Side-chain changes in a minibinder against a PemK/MazF family toxin

The target is a type II toxin-antitoxin system PemK/MazF family toxin from Eggerthellaceae.

Target sequence: MTASPEPLEVWLCRFRFLDAPEVKKVRPAVILEADEGALVAVAVKVTSHAPRDEPGEFEVADLVRAGLLRRSTVRCSQAIEMPFNDLIRRIGELAPADAAKLADGIREAGIARDA

Starting binder sequence: SMEQFLNAYELYASLLRAGSGQKRIVAQVLKKLAEVFFGEDAPLFAAFLDEQKNNYELYVRGGKVYARDKKTGRVLNEEEIYRAWQRFVRKNRQ

In silico complex, binder last:
Amino acid sequence: MTASPEPLEVWLCRFRFLDAPEVKKVRPAVILEADEGALVAVAVKVTSHAPRDEPGEFEVADLVRAGLLRRSTVRCSQAIEMPFNDLIRRIGELAPADAAKLADGIREAGIARDA
Amino acid sequence: SMEQFLNAYELYASLLRAGSGQKRIVAQVLKKLAEVFFGEDAPLFAAFLDEQKNNYELYVRGGKVYARDKKTGRVLNEEEIYRAWQRFVRKNRQ
Repeated sequence: MTASPEPLEVWLCRFRFLDAPEVKKVRPAVILEADEGALVAVAVKVTSHAPRDEPGEFEVADLVRAGLLRRSTVRCSQAIEMPFNDLIRRIGELAPADAAKLADGIREAGIARDA
Repeated sequence: SMEQFLNAYELYASLLRAGSGQKRIVAQVLKKLAEVFFGEDAPLFAAFLDEQKNNYELYVRGGKVYARDKKTGRVLNEEEIYRAWQRFVRKNRQ
């Protein structure tokens, strides 16, 4: 890794899924926090599905700046802690308008680690 | 813009009520947002928030943020808060 992740950056990451934990999939995520001492980051998932009726979901408007190739939704309802080893590559950063939506999403979701 | 300012300000208000783990995450995001929204004025925004916390109780009601003066009870609405930020910038920028 040539650079540490920073908040608001979009990274390709390895995810382990509950229904198939032995399968690792590469998906984009938005970084919320990076702890260089512990080598872990907190991130929120990006998906190609439309926003649902859940708090803290929003559609990315500036896909190019975020490094996203298709319609994408950020899901603030689940913050995921990830080791730096699962952060593969920086692909972009949220534009200011999308960053504002992230702020709303964080408030709406209450960052699900603790209500 | 006023919208960006209020989004960051309201996130700060929610930070003041967050649990310790959430505080660290929200603080990291807020710091980066200030850099994106305010550029060179980001340090002034941090100083403004500190002054606001010291002098006002911040709260949200009906989807809007308010600041209640801790000494007088006077309540500032969103436009008044934004204008206070604008004055703070003018006073403290070289």

All structures and binding outcomes here come from computation, not from measurement.

What happens when the starting binder takes Gly21Lys and Phe37Leu together? It ranks better and becomes the current lead. Leu37 keeps the target's Pro96 but gives up Ala99 and Ala100, while Lys21 finds no steady partner where glycine grazed the target's Arg113. Other contacts shift too: binder Gln4 and Asn7 now reach target Ala100, and binder Leu11 leaves target Arg107. The binder may be settling differently, but neither mutation can be credited alone.

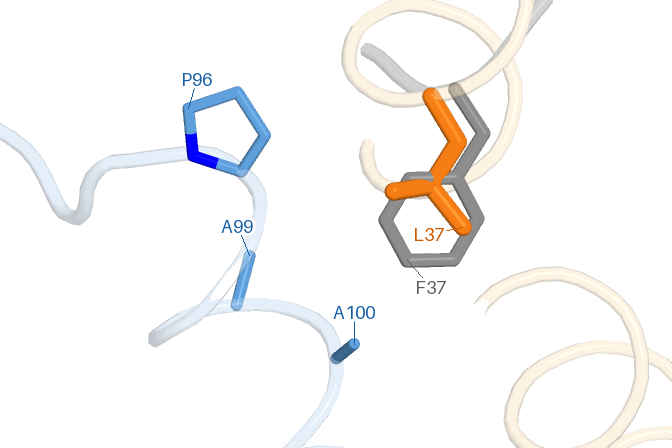
Phe37Leu beside target Pro96, Ala99 and Ala100, with the old side chain gray, the new one orange and target residues blue. Only one of the repeated predictions is pictured each time, with dashes for its possible hydrogen bonds; the text goes by what most predictions agree on, which may be fewer bonds.

How does Ile25Tyr, in the binder's second helix, compare? It ranks far worse, so the current lead stands. Ile25 nestles against the target's Leu32, Glu33 and Val42, whereas the tyrosine variant cannot be placed on the target with confidence. This largely nonpolar patch probably lacks room for an aromatic ring.

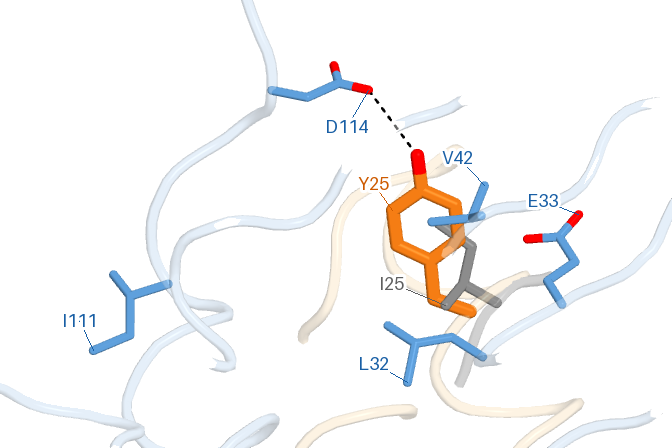
Ile25Tyr with target Leu32, Glu33, Val42 and Ile111.

And tyrosine one position along, as Val26Tyr? This step ranks far better and is carried forward. Valine touched the target's Ala112; tyrosine lies against target Ile106 and hydrogen bonds to its backbone. Binder Gln22 also gains a hydrogen bond to the backbone of target Ile111. Tyrosine seems to suit this spot because its ring covers nonpolar surface while its hydroxyl can reach the main chain.

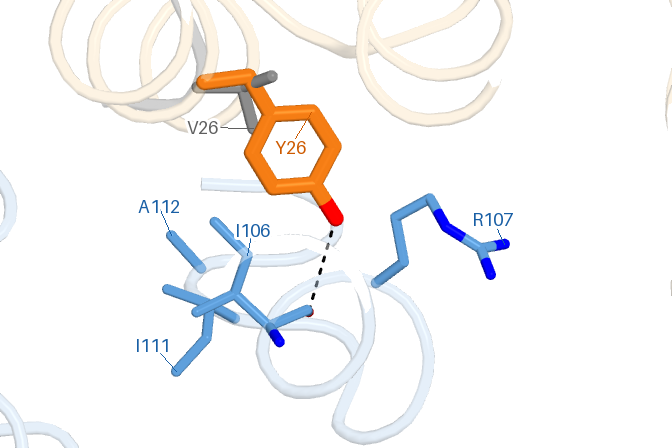
Val26Tyr among target Ile106, Arg107, Ile111 and Ala112.

What comes of pairing Glu10Ile with Lys32Arg? The ranking is about the same, and neither is kept. Ile10 still touches the target's Arg107 but cannot form glutamate's salt bridge. Arg32 stays against target Pro7 and Leu8, trading a salt bridge with Glu6 for one with Glu93. Either these charge pairs matter little or the changes offset each other.

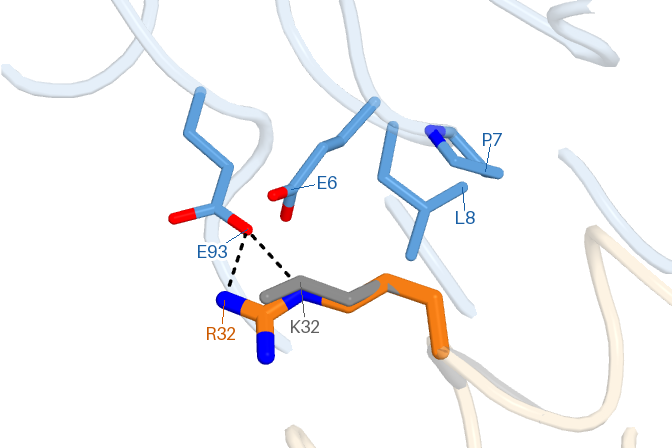
Lys32Arg with target Glu6, Pro7, Leu8 and Glu93.

Where does Tyr26Gly leave the design? Far worse in rank than the current lead. With no side chain, position 26 loses both its contact with the target's Ile106 and the hydrogen bond there. Binder Gln22 and Gln28 also lose their bonds to the target backbone at Ile111 and Ala34. The tyrosine may therefore help hold its neighbors in place.

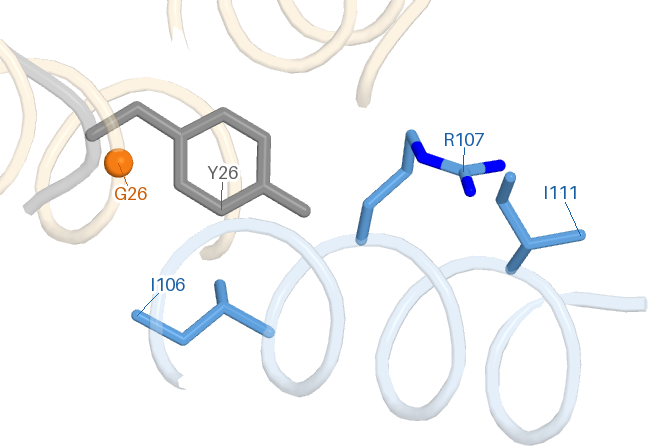
Tyr26Gly beside target Ile106, Arg107 and Ile111.

What does Gln28Arg do? It ranks about level, and Gln28 stays. Glutamine rests on the target's Glu33 and hydrogen bonds to the backbone of Ala34; arginine remains against Glu33 and replaces that bond with a salt bridge to it. This looks like an even exchange of polar interactions.

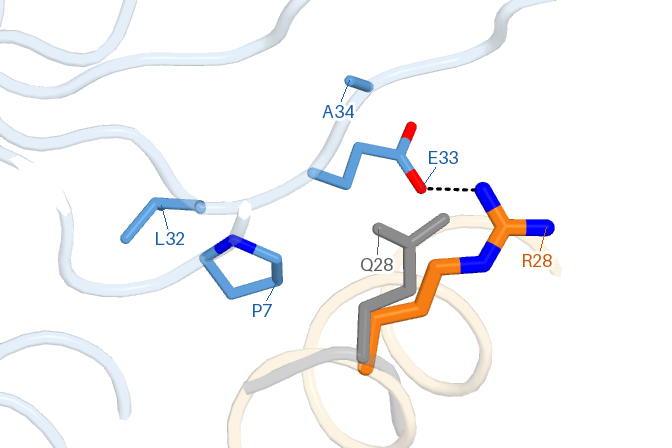
Gln28Arg near target Leu32, Glu33 and Ala34.

How does the binder fare with Tyr26Met? It ranks far worse, and tyrosine remains. Methionine still touches the target's Ile106 but makes no hydrogen bond to its backbone, and binder Leu11 loses contact with that same residue. Nonpolar contact alone is apparently insufficient, although this step cannot separate the value of tyrosine's hydroxyl from that of its rigid ring.

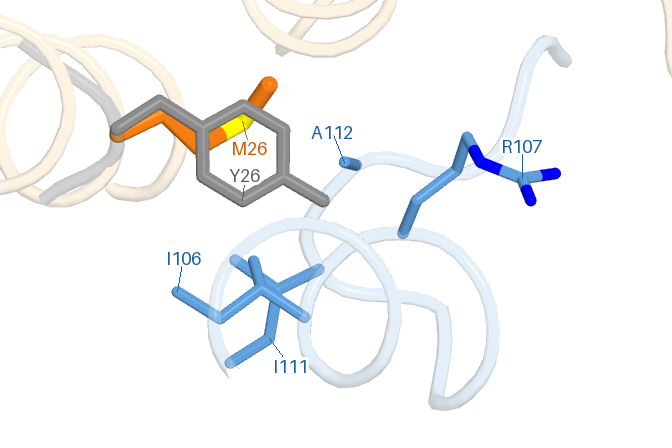
Tyr26Met among target Ile106, Arg107, Ile111 and Ala112.

What if Arg24Glu and Lys32Thr arrive together? The pair ranks far worse and is dropped. In the current lead, Arg24 forms a salt bridge with the target's Glu33, and Lys32 with its Glu6. The variant has no reliable predicted placement, so its contacts cannot be read. Removing both positive charges and putting an acid near Glu33 plausibly suits this acidic surface poorly, but each mutation's share is unknown.

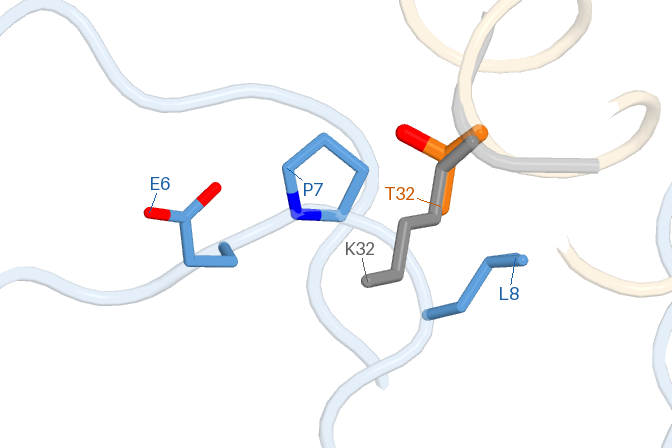
Lys32Thr with target Glu6, Pro7 and Leu8.

In the first helix, what is the effect of Ser14Tyr? The design ranks far worse, so serine stays. Both side chains touch the target's Arg107, and the contacts do not explain the drop. The ring may simply be too bulky here.

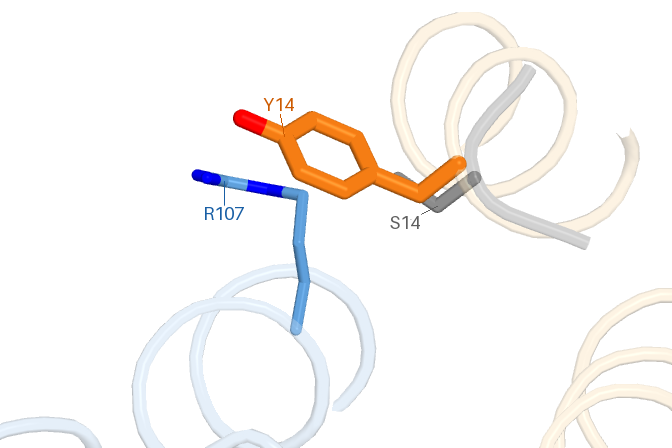
Ser14Tyr beside target Arg107.

What about Leu11Tyr with Ser20Phe? This variant ranks far worse and is set aside. Leu11 sits against the target's Ala103 and Ile106, while Ser20 only brushes its Ala115. With both aromatic rings present, the model gives no trustworthy arrangement of the complex. Crowding at position 11 is a reasonable guess, though Phe20 could contribute.

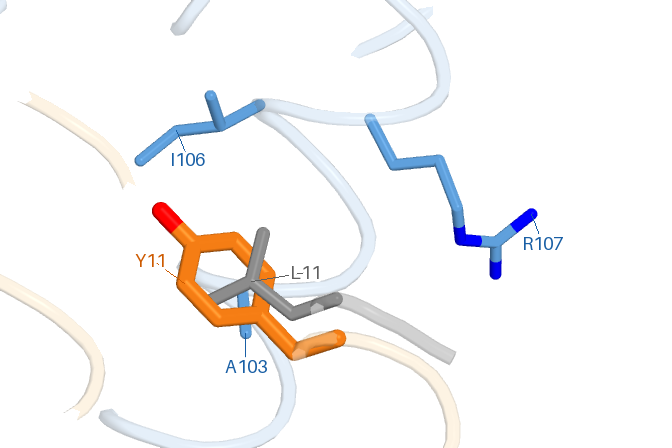
Leu11Tyr near target Ala103, Ile106 and Arg107.

How do Asn7Ser and Glu10Ser compare with the current lead? They rank better, and both are carried forward. Asn7 hydrogen bonded to the backbone of the target's Ala100; Ser7 still touches that residue but bonds to target Asp104 instead. Ser10 stays against target Arg107 without the salt bridge. Smaller side chains may let the two facing helices fit more comfortably, but the gain belongs to the pair.

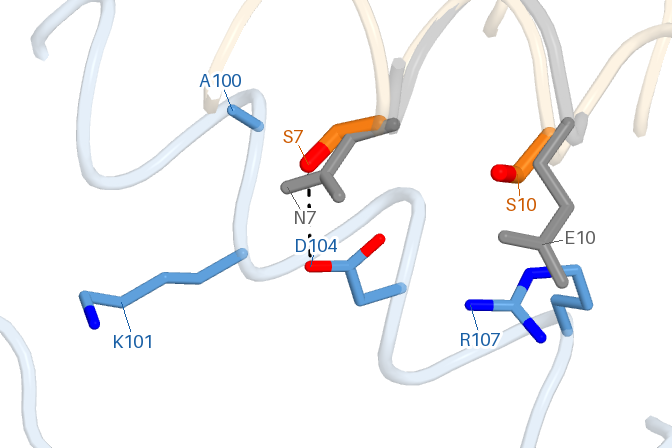
Asn7Ser and Glu10Ser with target Ala100, Lys101, Asp104 and Arg107.

What follows from Ile25Trp plus Leu37Ile? A far worse ranking, and neither is kept. Trp25 retains the target's Leu32 and Glu33 and reaches Ile106, but loses Val42 and Ile111. Ile37 lets go of target Pro96, and binder Gln22 loses its bond to the backbone of target Ile111. As with tyrosine, a large ring seems to fit position 25 badly, though the loss at 37 may also count.

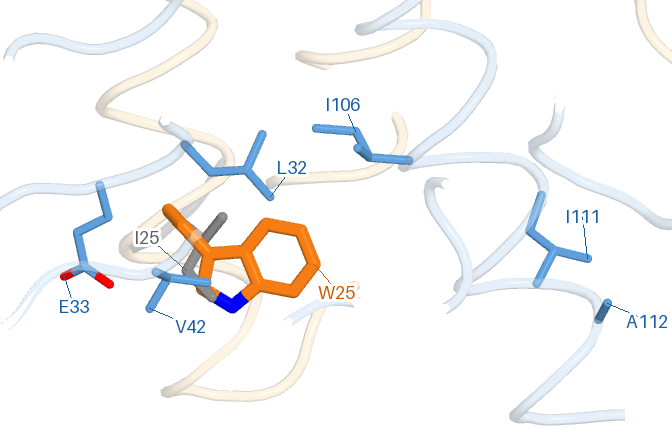
Ile25Trp among target Leu32, Glu33, Val42, Ile106 and Ile111.

Where do Leu11Lys and Val36Leu land? Together they rank far worse, leaving the current lead in place. Lys11 gives up the target's Ile106, touches Ala100 and Ala103, and forms a salt bridge with Asp104. Position 36 moves from target Pro96 to Leu8. Although binder Tyr26 and Gln28 gain contacts, Gln4 and Ser7 lose theirs, including the serine's bond to target Asp104. The new salt bridge may come at the expense of the first helix's fit, but Leu36 cannot be excluded.

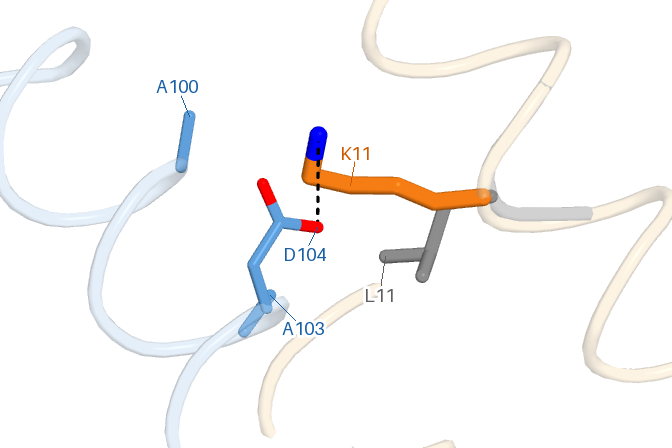
Leu11Lys near target Ala100, Ala103 and Asp104, with the old binder laid onto the new pose.

What is the result of Lys21Asp with Tyr26Arg? The design ranks worse and is not kept. Lys21 touches the target's Ala112 in the current lead, whereas Asp21 has no lasting partner. Arg26 only skims target Ile106, Arg107 and Gly110, without tyrosine's close contact or backbone bond, and binder Ile25 loses target Ile111. This agrees with the other replacements of Tyr26, although two mutations are involved.

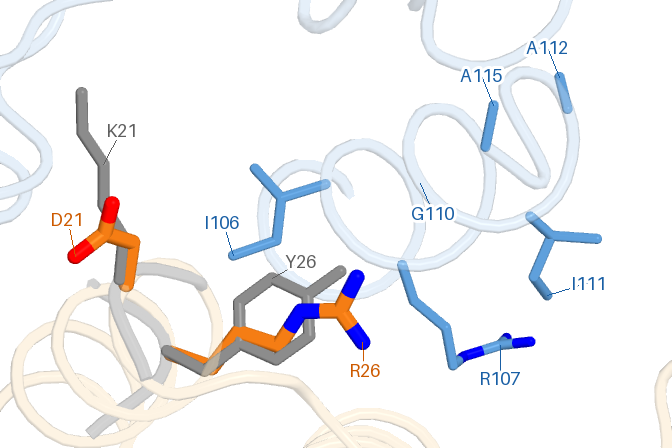
Tyr26Arg and Lys21Asp with target Ile106, Arg107, Gly110, Ile111 and Ala112.

How does the combination of Arg24Tyr and Lys32Glu rank? Worse, so the current lead holds. Tyr24 still leans on the target's Glu33 but has no salt bridge. Glu32 keeps target Pro7 and Leu8 while placing a negative charge near Glu6, lysine's former partner. Binder Gln28 also loses its bond to the backbone of target Ala34. Lost attraction and added repulsion could both play a part.

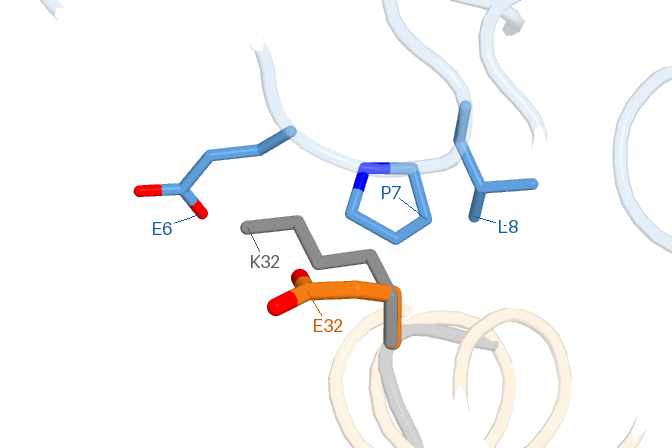
Lys32Glu beside target Glu6, Pro7 and Leu8.

What happens with Leu11Val and Lys32Arg? This step ranks far worse, and both are discarded. Val11 touches the target's Ala103 and Arg107 but no longer Ile106, and binder Tyr26 loses its hydrogen bond to that residue's backbone. Arg32 again switches from target Glu6 to Glu93. Since Lys32Arg appeared earlier in a neutral pair, suspicion falls on the shorter side chain at 11, though it is not tested alone.

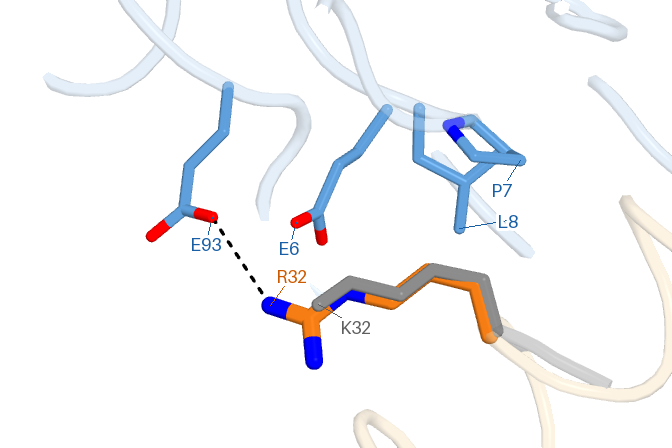
Lys32Arg near target Glu6, Pro7, Leu8 and Glu93.

What does Ser10Lys bring? The rank is essentially unchanged, and serine stays. Like serine, lysine touches the target's Arg107, now bringing like charges together, while binder Lys21 gains a salt bridge with target Glu81. These effects may cancel, or position 10 may just be tolerant.

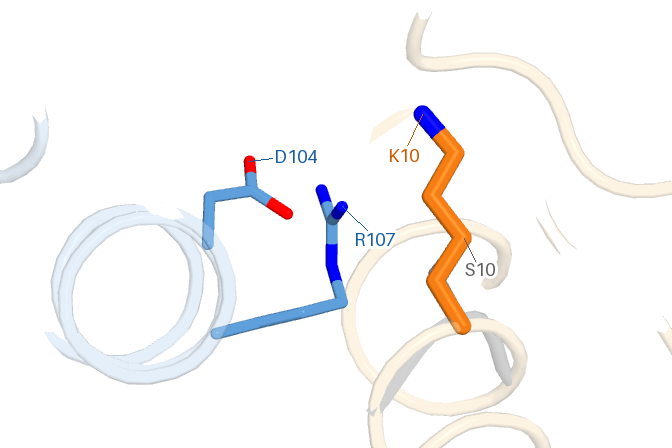
Ser10Lys with target Asp104 and Arg107.

How does Lys32Gln fare? It ranks about even with the current lead, which is retained. Glutamine loses the salt bridge to the target's Glu6 but still lies along Pro7 and Leu8. Because this mutation comes alone, it suggests that the salt bridge is dispensable.

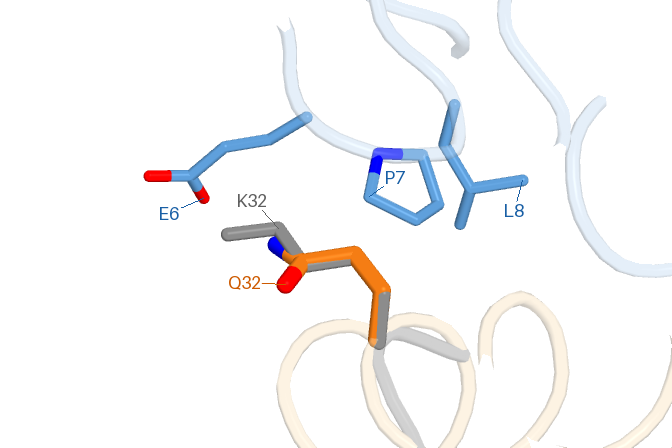
Lys32Gln beside target Glu6, Pro7 and Leu8.

The best design overall carries Asn7Ser, Glu10Ser, Gly21Lys, Val26Tyr and Phe37Leu. It ranks far better than the start, and its interface is predicted with confidence.

Final binder sequence: SMEQFLSAYSLYASLLRAGSKQKRIYAQVLKKLAEVLFGEDAPLFAAFLDEQKNNYELYVRGGKVYARDKKTGRVLNEEEIYRAWQRFVRKNRQ

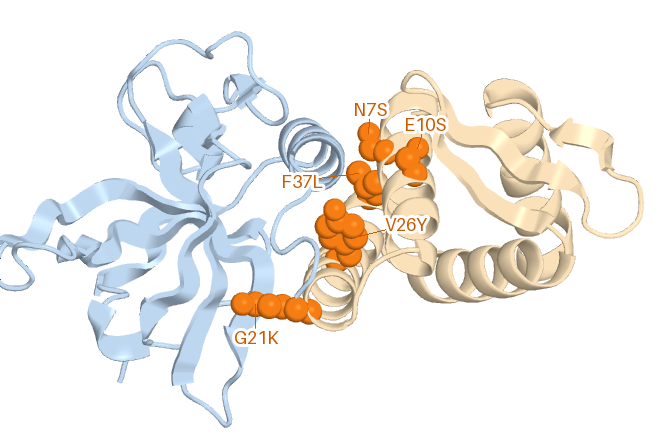
The whole final complex, with the target pale blue, the binder pale orange and side chains that differ from the start as orange spheres.

So what does this target want from a binder? The predictions favor a closely fitted, mostly nonpolar center. The clearest preference is tyrosine at binder position 26, covering target Ile106 and Ile111 and bonding to the backbone of Ile106. Beside it they favor isoleucine at 25, against target Leu32 and Val42, and, on the evidence of paired mutations, leucine at 11, against target Ala103 and Ile106.

Around that center, the predictions favor serines at binder positions 7 and 10 as a pair, and likewise Lys21 with Leu37. Arg24 opposite target Glu33 appears worth keeping, though it never changes alone. Binder positions 10, 28 and 32 allow some variety, and a salt bridge there brings no evident advantage. The changes to avoid are replacing Tyr26, putting large rings at 14 or 25 and, less certainly, altering Leu11 or facing the target's Glu6 and Glu33 with acidic side chains.